User: What surface of the target does this minibinder cover? The target is an Asp23/Gls24 family envelope stress response protein from an Oscillospiraceae bacterium.

Target sequence: MNGYYDNDESVGKVKISSDVIASIAENATMEIEGVDSVSTANIGIKGMLTKAKYKKPVKIEINDEMAKIEISIVVDQKARIPDLANAIQLNIKNAIQNMTGLTVLGVDVIIAGISPTNGKQK

Starting binder: PSELIARFRPIRNDDGSYAYALSLRPILDDAPRDEDGRRALLRRGIESAEAMIQFARNAGVSEEQRERVAASARAIIELLRANLAELDQ

Backbone model:
């Protein structure tokens, strides 16, 4: 397998709404400095063109009460990527585990774009 | 040992098209981010983005897709290089 699942239903276990989990992840991510937005916009700094329609910025895979999360973000130009990625991942893990009881195995952070305006102030 | 992994890769959209973006998979439980680890992550991401530009030139994709990959990759490389420069002071 490509290590990538589209979530169906959990059969015979806990049915967790992926929309609820996505909202938790999105809110946790927006708390982290350097994050401009949670978005799937496929944006470079210049010449940006996106055709993505309603792509969900949070993808969730759940197997046996263990979750893998993928979240797409736009960062500002001054973002410190290693620290930002770690902060996002820890905050999402803590929020999801505290609110749902799932075990979070990993959080993939996707830098989908870079905001053209926030890094220029200084 | 478990390390933060940075890959510039295709990401499948819901409509079956692809976006190209930097994917970061840190090791949540066991890896502090010392300066050497931060530099390694940044260099890995740059190398991955550079490799993707070259791959797109050799792949049988449209000119439009090649330019989107290159634009996205160059933006990421610029950001990661700025991060490296801050670490080196």

Expert: It covers an exposed strand edge and the neighboring helix. The binder's second strand pairs with the target's Val109 and Ile111, while its helices lie against the target's Ile81 and Pro82, flanked by charged Arg80 and Asp83. All structures and effects here come from a model's predictions, not from measurements.

User: The first mutant changes binder Arg25 to Thr and Asn83 to Glu. Arg25 forms a salt bridge with target Asp108, and Asn83 hydrogen-bonds to the backbone of target Ala79 and Ile81. What happens?

Expert: Predicted affinity is much lower. Thr25 loses the salt bridge, and Glu83 rests against target Arg80 but keeps only the Ile81 bond. Either loss could be responsible, and the starting binder remains the working design.

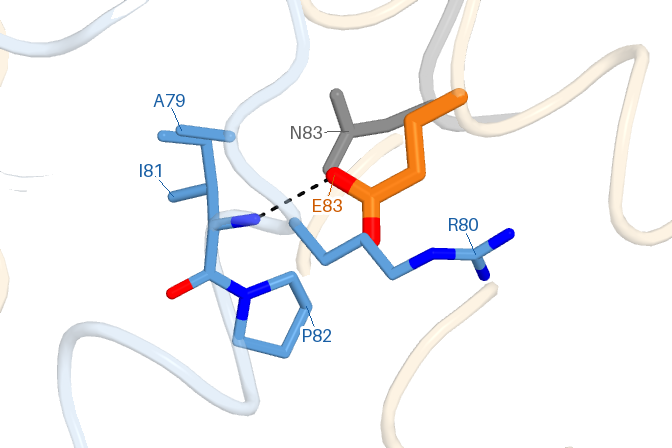
Asn83 to Glu near target Ala79, Arg80 and Ile81, with the old side chain gray, the new one orange and target residues blue. Throughout, dashed lines are the polar contacts of just the one model drawn; the description keeps to bonds found in a majority of the models.

User: What about Ala21 to Ile? This strand alanine only grazes target Ile110, Ile111 and Ala112.

Expert: That is a large predicted loss. Ile21 packs against target Ile110, but binder Ile11 loses that same partner, and binder Leu24 loses target Ile111. The extra bulk probably displaces existing packing.

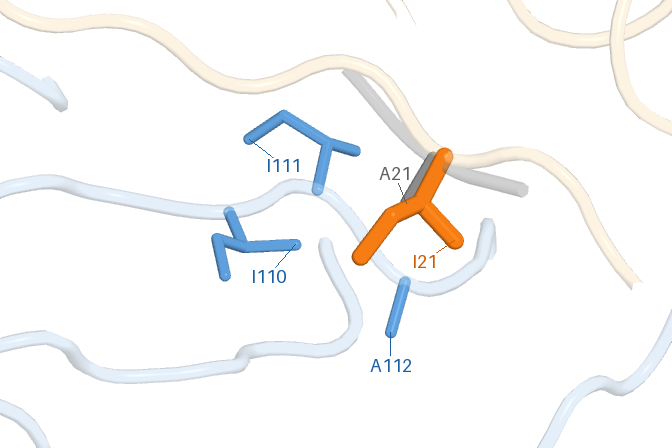
Ala21 to Ile beside target Ile110, Ile111 and Ala112.

User: And Tyr20 to Gln, where the tyrosine has no consistent target contact?

Expert: Predicted affinity decreases sharply. Gln20 brushes target Ile43 and Ala112, and binder Ile11 again leaves target Ile110. The contacts explain little, though the ring may support the binder's own fold.

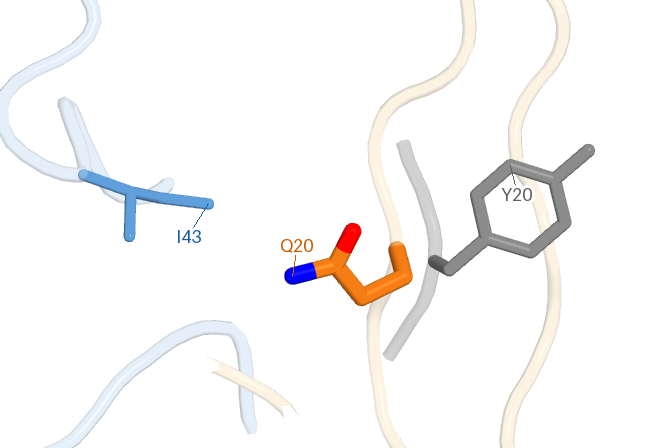
Tyr20 to Gln near target Ile43.

User: Suppose Asp15 goes to Tyr and Ala19 to Pro. The loop aspartate has no lasting target contact, and the strand alanine just reaches target Asn42.

Expert: The mutant is far less likely to bind, by the model. Neither new residue holds the target, and the binder shifts, picking up target Met48 and Glu61. Proline might disrupt the strand, but the two effects cannot be separated.

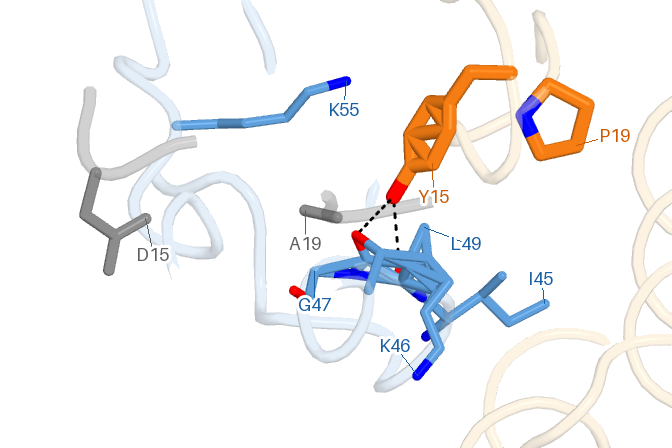
Asp15 to Tyr and Ala19 to Pro near target Ile45, Leu49 and Lys55, with the old binder laid onto the new pose.

User: How does Leu24 to Met fare? The leucine nestles among target Ile81, Ala85, Val109 and Ile111, with backbone-mediated bonds to Val109 and Gln89.

Expert: It is predicted to be harmless, with no clear gain, so leucine stays. Methionine keeps both bonds and all the packing except with Ile111, suggesting that the site accepts another hydrophobic shape.

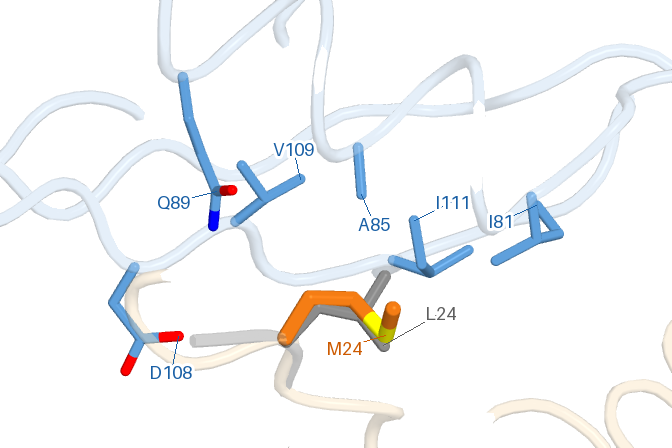
Leu24 to Met among target Ile81, Ala85, Val109 and Ile111.

User: And Leu24 to Ile, among those same neighbors?

Expert: Predicted affinity is higher, and this becomes the working design. Ile24 keeps both bonds but packs only against target Ala85. Elsewhere, binder Arg33 gains a hydrogen bond to target Asn86, while binder Leu28 releases target Gln89 and Lys93. Extra packing doesn't explain the gain; perhaps the beta-branched side chain steadies the strand.

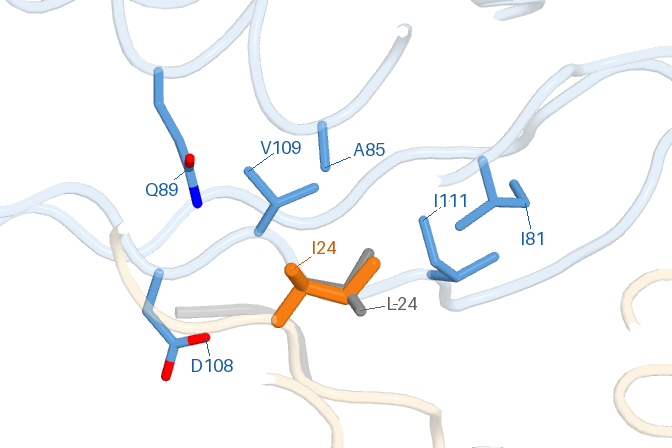
Leu24 to Ile among target Ile81, Ala85, Gln89 and Val109.

User: What does Ile27 to Val do? This loop residue has no stable hold on the target.

Expert: Predicted affinity is essentially unchanged, and isoleucine stays. Valine makes no stable contact either, so the missing carbon probably matters little, although binder Asn13 drifts off target Lys55.

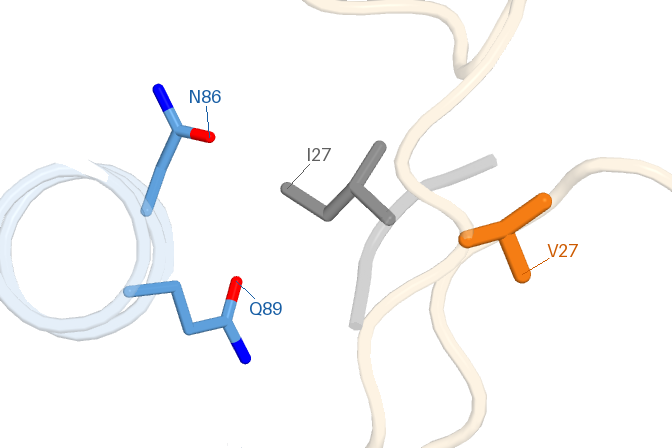
Ile27 to Val near target Asn86 and Gln89.

User: Take Ser23 to Leu with Asn83 to Tyr. The serine hydrogen-bonds to target Asp108, and the asparagine to the target's backbone at Ala79 and Ile81.

Expert: The pair is predicted to be very harmful, and the model finds no reliable placement for the binder. Both edits replace small hydrogen-bonding groups with bulky ones, so either might be the cause.

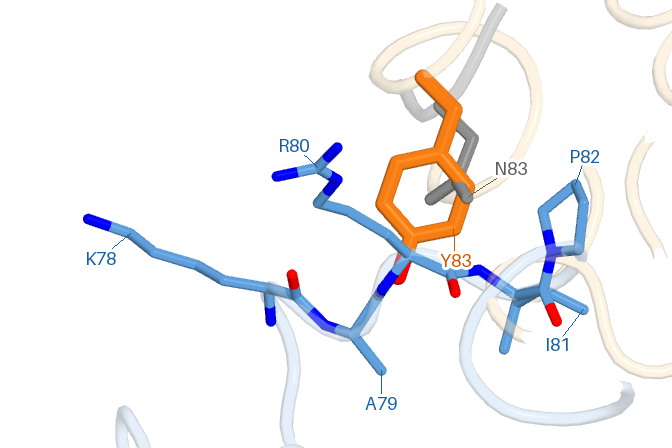
Asn83 to Tyr near target Ala79, Arg80 and Ile81, with the mutant laid onto the earlier pose.

User: What of Asn13 to Leu with Leu79 to Asp? Asn13 leans on target Lys55, and Leu79 on target Ile81 and Ile114.

Expert: Predicted affinity is far lower, and the binding position becomes uncertain. Putting a charge against two isoleucines is plausibly costly, though the edit at Asn13 may contribute.

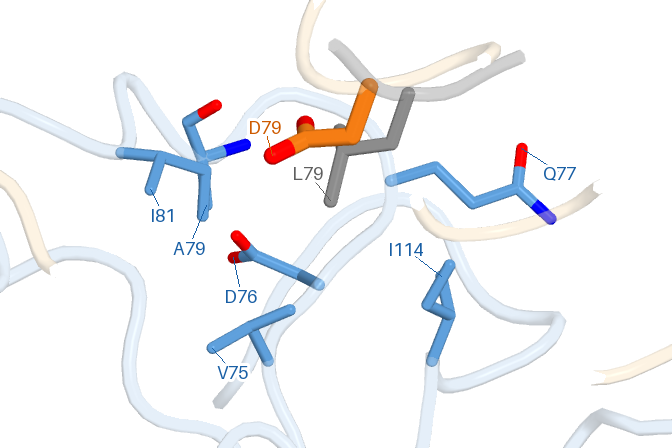
Leu79 to Asp near target Ile81 and Ile114, with the mutant laid onto the earlier pose.

User: Consider Leu22 to Glu plus Ser23 to Thr. Leu22 packs against target Ile111 and pairs with its backbone, while Ser23 bonds to target Asp108.

Expert: The predicted loss is large. The binder shifts, those bonds disappear, and both new residues merely skim target Ile110. Glutamate probably suits this hydrophobic strand poorly, but threonine's share is unknown.

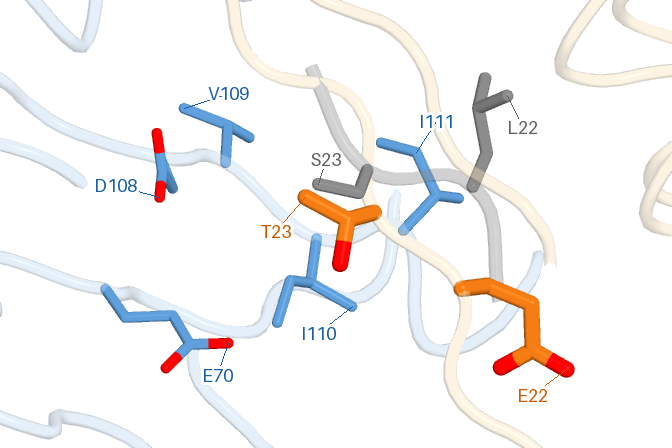
Leu22 to Glu and Ser23 to Thr beside target Asp108, Ile110 and Ile111.

User: How about Leu80 to Thr? The leucine sits in a helix, against target Ile81.

Expert: Predicted affinity decreases. Threonine hardly reaches Ile81, although binder Leu22 and Leu42 now contact it. A shorter, more polar side chain likely covers it less well.

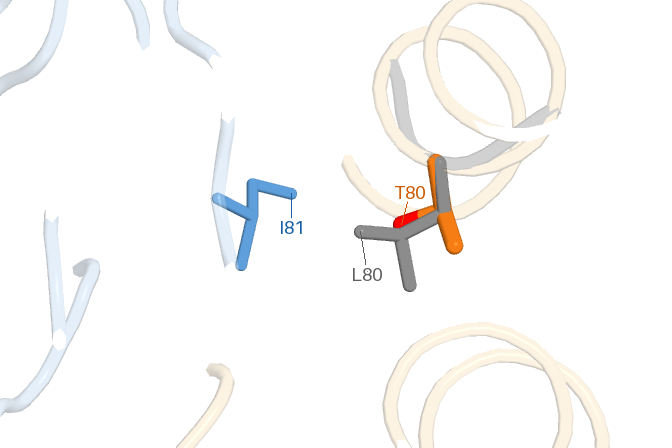
Leu80 to Thr beside target Ile81.

User: What if Asn83 goes to Tyr alone, replacing the amide that bonds to target Ala79 and Ile81?

Expert: This mutant is much less likely to bind, by the model, which offers no dependable arrangement. Tyrosine is thus enough for a large loss without the edit at binder Ser23. The target's backbone here seems to favor a compact amide, which would fit the earlier glutamate mutant too.

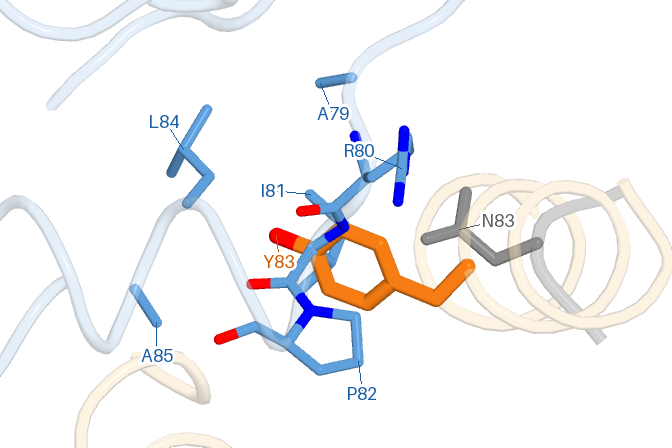
Asn83 to Tyr near target Ala79, Ile81 and Pro82, with the mutant laid onto the earlier pose.

User: And Pro26 to Ile? The proline follows the binder's second strand and lies against target Gly106 and Val107.

Expert: It is predicted to be strongly harmful. The strand slips by two residues: Ile26 touches target Ala85 and pairs with target Val109, while binder Ile24 pairs with target Ile111. Proline is rigid and lacks a backbone NH, so it may help fix the alignment.

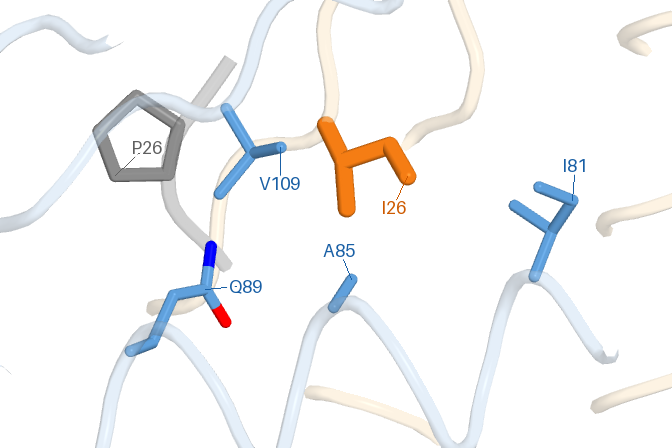
Pro26 to Ile near target Ala85 and Val109, with the old binder laid onto the new pose.

User: What comes of Arg12 to Glu with Pro32 to Leu? The strand arginine only brushes target Lys55, and the loop proline has no regular contact.

Expert: Predicted affinity increases, making this the working design. Glu12 still just brushes Lys55, while Leu32 packs against target Pro82 and Asn86. Binder Ile27 now engages target Ala85 and Gln89, though binder Arg9 and Arg33 lose their links to target Asp108 and Asn86. Better coverage of the helix may explain the gain, as might a negative charge near the lysine; neither edit is tested alone.

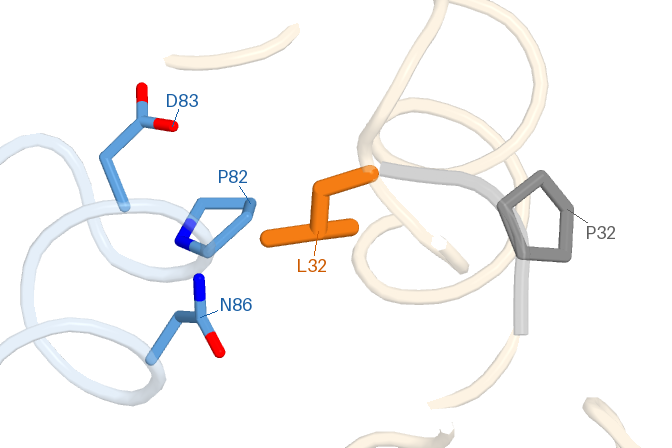
Pro32 to Leu near target Pro82, Asp83 and Asn86, with the old binder laid onto the new pose.

User: What about Ile76 to Phe, where the helical isoleucine touches target Ile111?

Expert: Predicted affinity is lower. The ring keeps Ile111 and adds target Gly113 and Ile114, but binder Arg9 loses a salt bridge with target Glu70. The added bulk may nudge the binder out of its best fit.

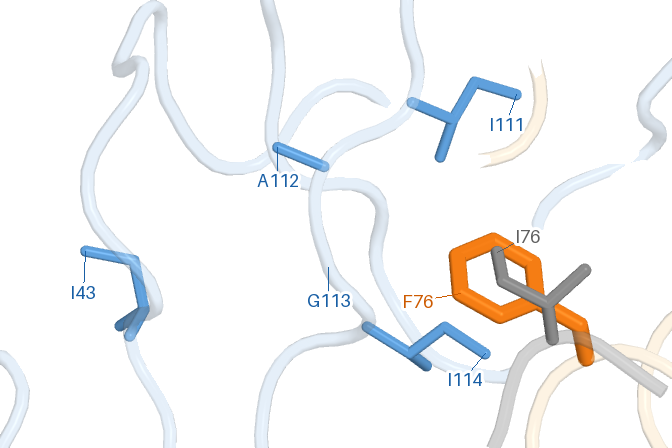
Ile76 to Phe beside target Ile111, Gly113 and Ile114.

User: And Pro26 to Ser, again at the contact with target Gly106 and Val107?

Expert: That gives a predicted loss. Serine only grazes target Gln89 and Val107, binder Ile27 loses target Ala85, and binder Asp14 leaves target Tyr54 and Lys55. As with isoleucine, the loop probably misses proline's constraint.

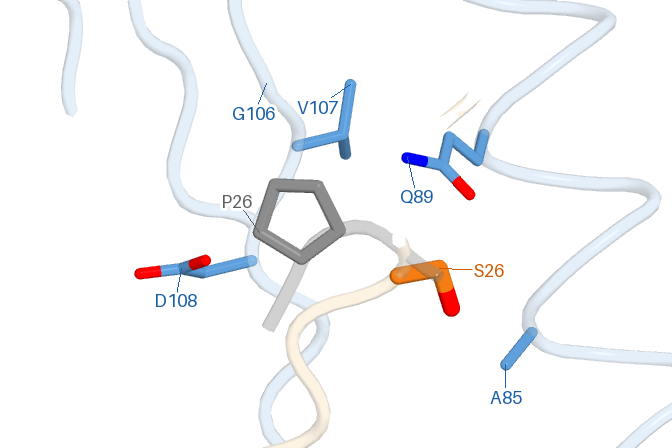
Pro26 to Ser near target Gln89, Gly106 and Val107.

User: Which design comes out best overall?

Expert: The one carrying Leu24 to Ile, Arg12 to Glu and Pro32 to Leu. Its predicted affinity is much higher than the starting binder's, and its interface is modelled confidently.

Final binder: PSELIARFRPIENDDGSYAYALSIRPILDDALRDEDGRRALLRRGIESAEAMIQFARNAGVSEEQRERVAASARAIIELLRANLAELDQ

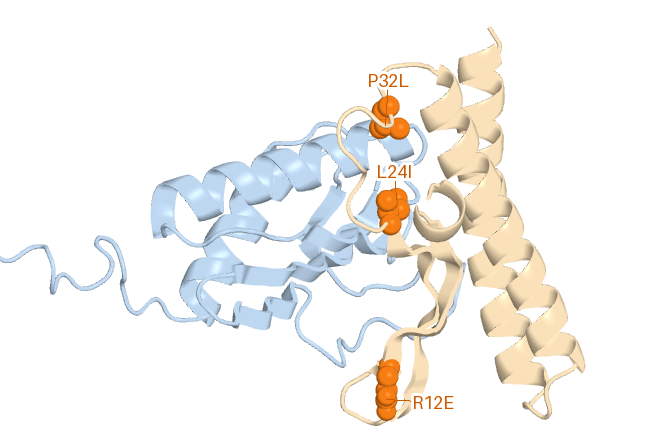
The whole final complex, with the target pale blue, the binder pale orange and side chains that differ from the start as orange spheres.

User: So what does this target want from a binder?

Expert: The predictions favor a hydrophobic strand, with binder Leu22 and Ile24 paired to target Ile111 and Val109, followed by Pro26. They favor aliphatic side chains at binder positions 76, 79 and 80 to cover target Ile81, Ile111 and Ile114. Binder Leu32, Leu41 and Leu42 surround target Pro82.

At the polar rim, the favored design has binder Asn83 bonding to the target's backbone, and binder Arg9, Arg38 and Glu86 forming salt bridges with target Glu70, Asp83 and Arg80, respectively.

The predictions argue against extra bulk at binder positions 21, 76 and 83, against replacing Tyr20 or Pro26, and against a small polar residue at 80. Charges at 22 or 79 also look risky, though both appear only in paired edits.